Our target was a Fibrobacter succinogenes major paralogous domain-containing protein from Niastella caeni, or possibly one domain of it. The site spanned strands and loops, mixing aromatic side chains with acidic ones, and the binder was a nanobody of 115 residues. Every structure and outcome here was computed, and nobody measured binding.

Here is the target: MLHSNKQAYQLRLLKLLTFIVLGSYCLTACGQNKGAKSNSGDNELTGITMGTQVWAATNLDVVTFRNGDPIPEVKSNEEWEKAGKEGKPAWCYYENDAAKGKTYGRMYNWHAVNDARGLAPKGWHVPSNEEWIALENHVGVPVAGLRLKCDKGWMANGNGENFNNFCIPAGGYRDRNGRFHGASEFIYISGTTEEKDQKTNKLFIWGRGIQFENKDMMRCGLDKEFGLYVRCIKDSL

And the starting nanobody: QVQLVESGGALVQPGGSLRLSCAASGFTVSEKNMRWYRQAPGKEREWVAGMGRRGSDTSYEDSVKGRFTISRDDARNTVYLQMNSLKPEDTAVYYCNVVSQNRYWGQGTQVTVSS

Here is the predicted structure of the unmutated complex.
Amino acid sequence: MLHSNKQAYQLRLLKLLTFIVLGSYCLTACGQNKGAKSNSGDNELTGITMGTQVWAATNLDVVTFRNGDPIPEVKSNEEWEKAGKEGKPAWCYYENDAAKGKTYGRMYNWHAVNDARGLAPKGWHVPSNEEWIALENHVGVPVAGLRLKCDKGWMANGNGENFNNFCIPAGGYRDRNGRFHGASEFIYISGTTEEKDQKTNKLFIWGRGIQFENKDMMRCGLDKEFGLYVRCIKDSL
Amino acid sequence: QVQLVESGGALVQPGGSLRLSCAASGFTVSEKNMRWYRQAPGKEREWVAGMGRRGSDTSYEDSVKGRFTISRDDARNTVYLQMNSLKPEDTAVYYCNVVSQNRYWGQGTQVTVSS
């Protein structure tokens, strides 16, 4: 009930936010290992106050939906591609390596993010495009990437300021064919908004990207069959 | 649809200079992070220089810092690598690179630094 109402509300609000620049932003948008956690019951995220918002201190790391149903771990490239095509939820670690999960969290496909059982823990949700924009305005749009990146783990001169211990890690992503890309180099982060690209007629997800060169945060139209990280935001009172 | 075409590679003597060009089509270079990589014989392809969308966000691998300069001409949709004080260890095939939802490469241009 709460999940479906918020999902419908967020979809309507995000459709009012017309955003034209897809391709240019898509390239060119904690450290503590907690292990696998159930999303049911007392699974609490640590919050970081960012202006009027409270954001999770780490990328999402759950293996169940809010109702306790398991989210399948999908390791092989073939099974990842199949899950995406069949509309089935999935998670993975980067390169299927649990040790990297300690730094990066888990990646989820859109079918997990959009599942009516609720991916985010109770009291939290996957951020809307508007909520990302508010964060960017709070930390400074031209420097949101510099501010929010971890201060280690980014290649070259890419380490950020870890403002307020927000620490976005360089976790990469998983493509629709199940191949892993970009650890140390960039990250893609999912959002809740699905939109149709008027030029290609394809559906995409509004998310965020940071590459090691960036001082800003990229607003990205992302493929629904990608494996992406999730950073939750706390529900309003 | 995305295409990158490198040019300007040549045989030069140590201490010489060379400017590489990367003509882009299918996207606007000022909207993407643009990069140069190189691959010497028997080695893995390595990152050399990068330029963020804002143009002022440039970065360089330590061994080329101060000798190489990445730049772009937005009107020509072209990225450059100015290479000064060339050394034999700079001998490689140089590749232009852009990453969107996919990673795109040109075919490369050979730079040889030899007396």
């Amino acid at each position: 009930m709460l999940h479906s109402n918020k999902q419908a509300y967020q979809l309507r609000l995000l459709k009012l936010l017309t955003f034209i620049v897809l391709g240019s932003y898509c390239l060119t948008a904690c450290g503590q290992n907690k292990g696998a956690k159930s999303n049911s019951g007392d699974n609490e995220l640590t919050g970081i106050t960012m202006g009027t918002q409270v954001w999770a201190a780490t990328n999402l790391d759950v293996v169940t939906f809010r109702n306790g149903d398991p989210i399948p771990e999908v390791k092989s490239n073939e099974e990842w591609e199949k899950a995406g095509k069949e509309g089935k939820p999935a998670w993975c670690y980067y390169e299927n390596d649990a040790a990297k999960g300690k730094t990066y969290g888990r990646m989820y496909n859109w079918h997990a993010v959009n599942d009516a059982r609720g991916l985010a823990p109770k009291g939290w949700h996957v951020p809307s495009n508007e909520e990302w924009i508010a964060l960017e305005n709070h930390v400074g749009v031209p420097v949101a990437g510099l501010r929010l990146k971890c201060d280690k783990g980014w290649m070259a001169n890419g380490n950020g300021e870890n403002f307020n211990n927000f620490c976005i890690p360089a976790g990469g992503y998983r493509d629709r064919n199940g191949r892993f890309h970009g650890a140390s180099e960039f990250i893609y982060i999912s959002g809740t908004t699905e939109e149709k690209d008027q030029k290609t007629n394809k559906l995409f997800i509004w998310g965020r990207g940071i590459q090691f060169e960036n001082k800003d945060m990229m607003r990205c139209g992302l493929d629904k069959e990608f494996g992406l990280y999730v950073r939750c935001i706390k529900d309003s009172l | 649809q995305v295409q990158l075409v490198e040019s300007g590679g040549a045989l030069v003597q140590p201490g010489g200079s060379l400017r590489l060009s990367c003509a882009a089509s299918g996207f606007t270079v000022s909207e993407k992070n643009m990069r140069w990589y190189r691959q010497a014989p028997g080695k893995e392809r390595e990152w050399v220089a990068g330029m963020g969308r804002r143009g002022s966000d440039t970065s360089y691998e330590d061994s080329v810092k101060g000798r190489f300069t990445i730049s772009r001409d937005d009107a020509r949709n072209t990225v450059y690598l100015q290479m000064n004080s060339l050394k034999p260890e700079d001998t490689a095939v140089y590749y232009c690179n852009v990453v969107s939802q996919n990673r795109y490469w040109g075919q490369g241009t050979q730079v040889t630094v030899s007396s």

Numbering runs sequentially along each chain, rather than by an antibody scheme. At the start, the binder's CDR1 and CDR2 met the target stretch from Gln211 to Met218, while CDR3 reached the target's Tyr173, Tyr188 and Phe226.

## Variant 1: Tyr52

We begin in CDR2, with glycine 52 to tyrosine. The glycine had only grazed the target's Glu213. The substitution was computed to be favorable, and this became the running best. Tyr52 lay against the target's Glu213 and Asn214 and hydrogen-bonded to Asp216. Those contacts may have helped, but the pose also shifted: the target's Glu185 lost its salt bridge with binder Arg35 and gained a hydrogen bond from framework Tyr37.

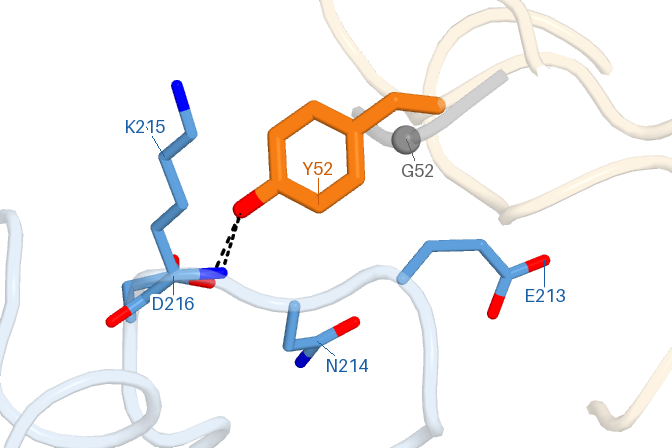
Glycine 52 (gray) to tyrosine (orange), with target Glu213, Asn214, Lys215 and Asp216 (blue). Only one of the repeated predictions is pictured each time, with dashes for its possible hydrogen bonds; the description keeps to bonds found in a majority of the models.

## Variant 2: Tyr33

Next came asparagine 33 to tyrosine, in CDR1. The asparagine had hydrogen-bonded to the target's Gln211, Glu213 and Asn214. This variant scored far below the running best, and the model could not place it reliably. A compact amide can both donate and accept hydrogen bonds, and a bulky ring probably could not fit the same network.

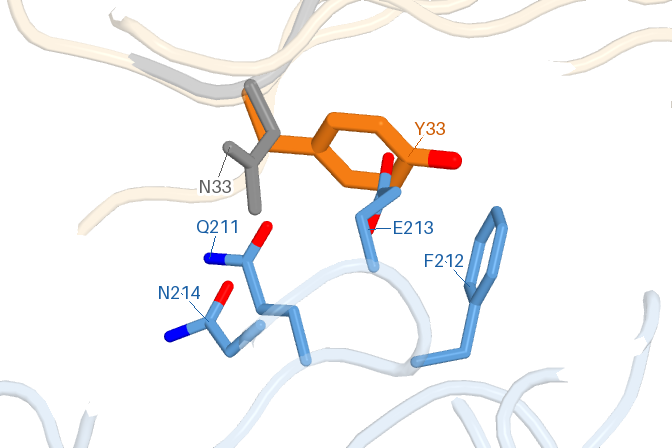
Asparagine 33 to tyrosine, laid onto the earlier pose, beside target Gln211, Glu213 and Asn214.

## Variant 3: Trp52

What about tyrosine 52 to tryptophan? The tyrosine had rested on the target's Glu213 and Asn214 and bonded to Asp216. The modelled interaction got weaker, so tyrosine stayed. Of those partners, tryptophan kept only Glu213, suggesting that the larger ring suited this polar loop less well.

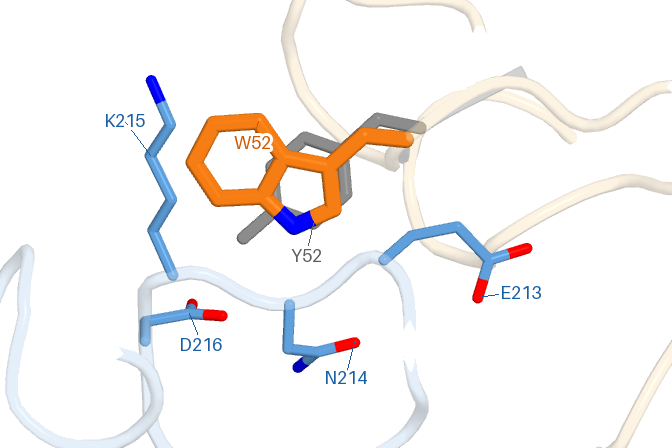
Tyrosine 52 to tryptophan, beside target Glu213, Asn214 and Asp216.

## Variant 4: Glu35

Back in CDR1, the substitution was arginine 35 to glutamate. The arginine had formed a salt bridge with the target's Glu213, hydrogen-bonded to Gln211 and leaned on Phe212. The change was predicted to diminish binding sharply, and no dependable pose emerged. Putting a negative charge beside the target's glutamates likely turned attraction into repulsion.

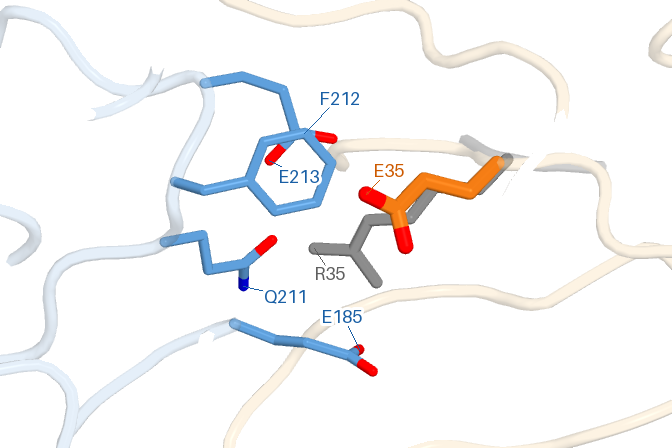
Arginine 35 to glutamate, laid onto the earlier pose, with target Glu185, Gln211, Phe212 and Glu213.

## Variant 5: His99

Now to CDR3, and valine 99 to histidine. The valine had sat against the target's Phe186. By the model, this variant was far less likely to bind, and its placement was uncertain. A larger, more polar ring may have been a poor fit where a small hydrophobic side chain had met the phenylalanine.

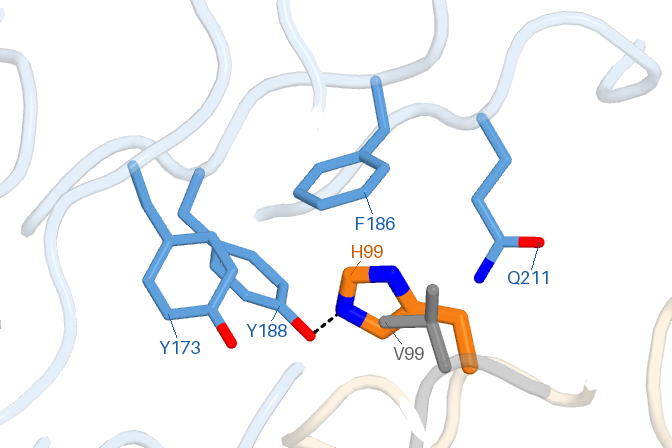
Valine 99 to histidine, among target Tyr173, Phe186, Tyr188 and Gln211.

## Variant 6: Pro52

Then came tyrosine 52 to proline, replacing the CDR2 residue that touched the target's Glu213, Asn214 and Asp216. It scored above the running best and took its place. Proline only brushed Glu213 and Asn214, but binder Arg53 now nestled against the target's Asn214 and Met218, and binder Arg35 recovered its salt bridge with Glu185. Proline restricts the backbone, so perhaps this position mattered more for how it set up its neighbors than for its own contacts.

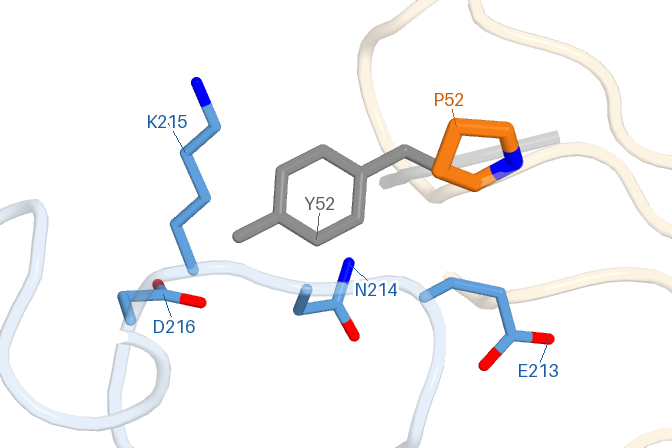
Tyrosine 52 to proline, beside target Glu213, Asn214 and Asp216.

## Variant 7: Gln35

With Pro52 in place, the next substitution was arginine 35 to glutamine. The arginine now paired with the target's Glu185 and Glu213, and still contacted Gln211 and Phe212. The change was computed to be strongly unfavorable, leaving no trustworthy pose. Since neutral glutamine fared badly too, repulsion could hardly be the whole story at this position: arginine's positive charge and reach probably mattered.

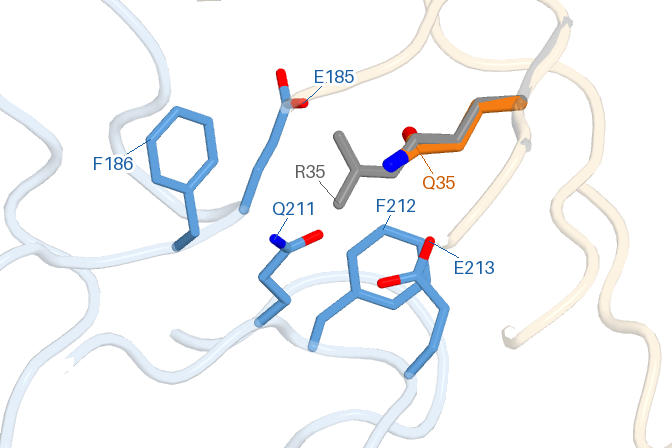
Arginine 35 to glutamine, laid onto the earlier pose, with target Glu185, Gln211, Phe212 and Glu213.

## Variant 8: Leu53

Consider arginine 53 to leucine, in CDR2. The arginine had made a salt bridge with the target's Asp216, hydrogen-bonded to Asn214 and lain against Asn214 and Met218. The modelled interaction got much weaker. The nanobody adopted a different pose, with Leu53 against the target's Tyr188 and Phe226. Leucine offers neither charge nor side-chain hydrogen bonds, so the earlier pose may have lost an anchor.

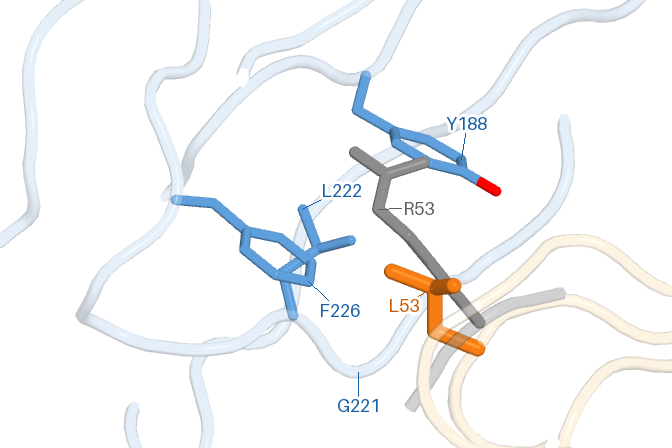
Arginine 53 to leucine, with the old binder laid onto the new pose, near target Tyr188, Gly221, Leu222 and Phe226.

## Variant 9: Gly52 and Leu59

Two CDR2 substitutions came together: proline 52 to glycine and serine 59 to leucine. The proline had lightly touched the target's Glu213 and Asn214, and the serine had skimmed Phe212. The pair scored below the running best. Leu59 settled against Phe212 and Glu213, and binder Asp57 gained a salt bridge with target Lys215, but binder Tyr37 lost hold of Glu185, and Arg53 its packing against Asn214. A loop loosened by glycine could explain this, though the two effects could not be separated.

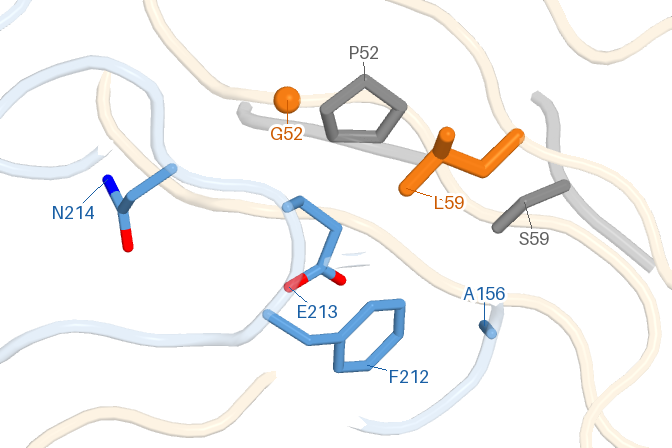
Proline 52 to glycine and serine 59 to leucine, with target Ala156, Phe212, Glu213 and Asn214.

## Variant 10: Asn59 and Glu101

Another pair combined serine 59 to asparagine with glutamine 101 to glutamate. The serine had just reached the target's Phe212. In CDR3, the glutamine had bonded through its backbone to target Tyr188, and also to the backbone of Gly221. Predicted binding was about unchanged, and neither was kept. Both new residues made only glancing contacts, but binder Ser100 and Asn102 gained hydrogen bonds to target Tyr188 and Tyr173, respectively, perhaps offsetting the losses.

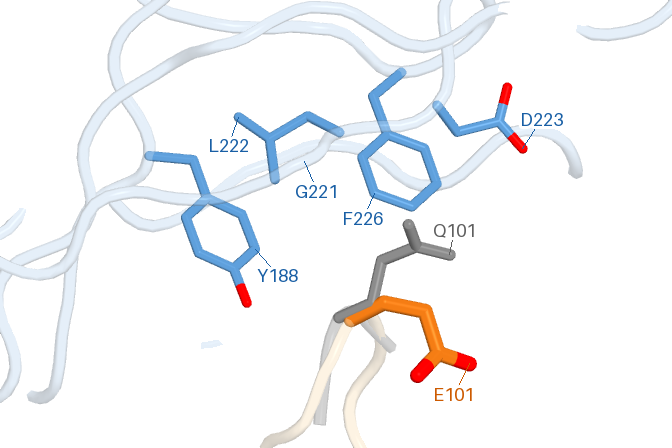
Glutamine 101 to glutamate, near target Tyr188, Gly221 and Phe226.

## Variant 11: Ser53

We return to CDR2 for arginine 53 to serine, where the arginine had engaged the target's Asn214, Asp216 and Met218. This was predicted to diminish binding. Serine made no consistent contact with the target, presumably being too short to reach those partners and lacking the charge for a salt bridge.

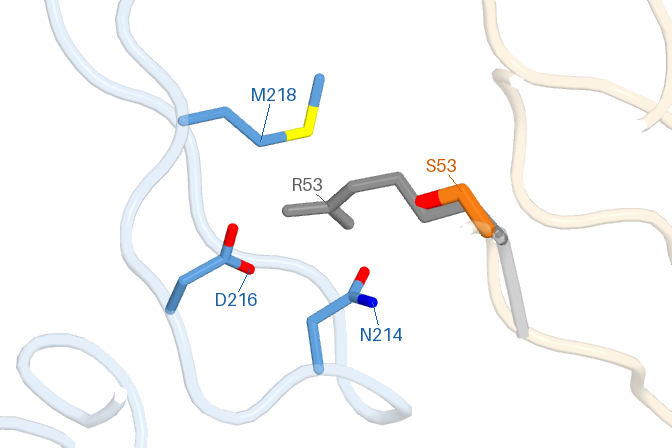
Arginine 53 to serine, with target Asn214, Asp216 and Met218.

## Variant 12: Pro103

Next was arginine 103 to proline, in CDR3. The arginine had formed a salt bridge with the target's Glu185, rested on His181 and bonded through its backbone to Tyr173. The variant scored about level with the running best, which stayed. Proline lay against Tyr173 and His181, and binder Asn102 gained a hydrogen bond to Tyr173. This salt bridge seemed dispensable, perhaps because binder Arg35 also paired with Glu185.

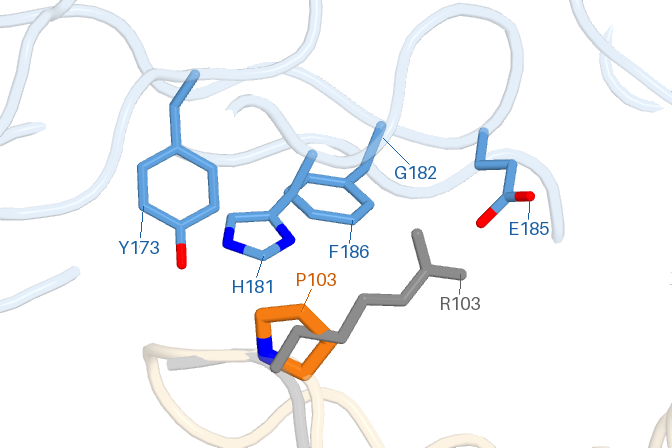
Arginine 103 to proline, with target Tyr173, His181 and Glu185.

## Variant 13: Glu53

Now take arginine 53 to glutamate, again replacing the partner of target Asn214, Asp216 and Met218. By the model, the nanobody became much less likely to bind, with no convincing pose. Glutamate probably repelled Asp216. Together with leucine and serine, it pointed to a preference for a long, positive side chain here.

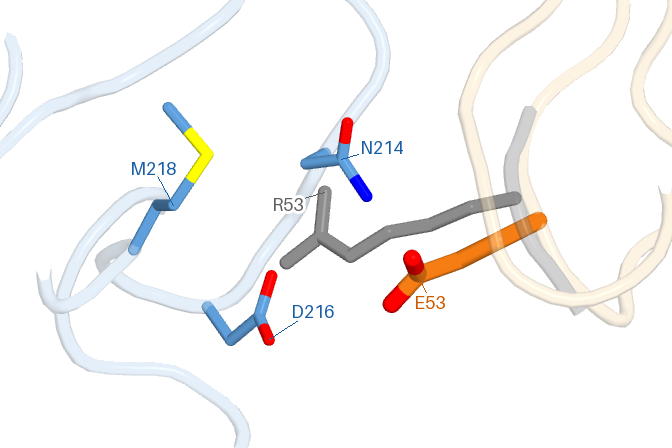
Arginine 53 to glutamate, with target Asn214, Asp216 and Met218.

## Variant 14: Gly101 and Gly102

In CDR3, glutamine 101 to glycine came with asparagine 102 to glycine. The glutamine had hydrogen-bonded to the target's Tyr188 and Gly221, and the asparagine had leaned on Phe226. Together, the substitutions were predicted to boost binding, and both were kept. Each glycine bonded through its backbone to Tyr188, and binder Val99 gained packing against target Gln211. Glycine's flexibility may have let the loop settle closer, though neither substitution could be credited alone.

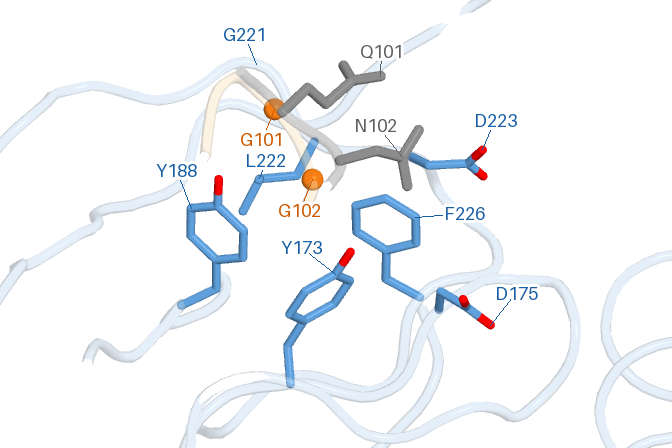
Glutamine 101 and asparagine 102 to glycine, near target Tyr173, Tyr188, Gly221 and Phe226.

## What the predictions favored

The overall best was variant 14, carrying Pro52, Gly101 and Gly102: QVQLVESGGALVQPGGSLRLSCAASGFTVSEKNMRWYRQAPGKEREWVAGMPRRGSDTSYEDSVKGRFTISRDDARNTVYLQMNSLKPEDTAVYYCNVVSGGRYWGQGTQVTVSS

It scored far above the starting design, although its predicted interface was only moderately confident.

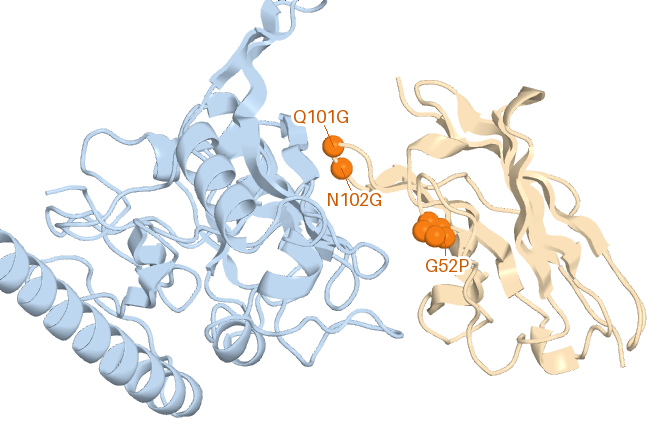
The whole final complex, with the target pale blue, the binder pale orange and side chains that differ from the start as orange spheres.

So what did this target want? The predictions favored arginines at binder positions 35 and 53, the first facing the target's Glu185 and Glu213, the second Asp216. They favored a compact hydrogen-bonding asparagine at 33, and a small hydrophobic valine at 99 against target Phe186. Loop shape seemed to count too, with rigid proline at 52 and the glycine pair at 101 and 102 offering backbone to target Tyr188. Binder Tyr37, Trp47 and Arg54 also made contacts but were never varied, while position 103 tolerated proline.

The changes to avoid, by the model, were removing or reversing the charge at 35 or 53, putting bulky rings at 33 or 99, and enlarging position 52 to tryptophan.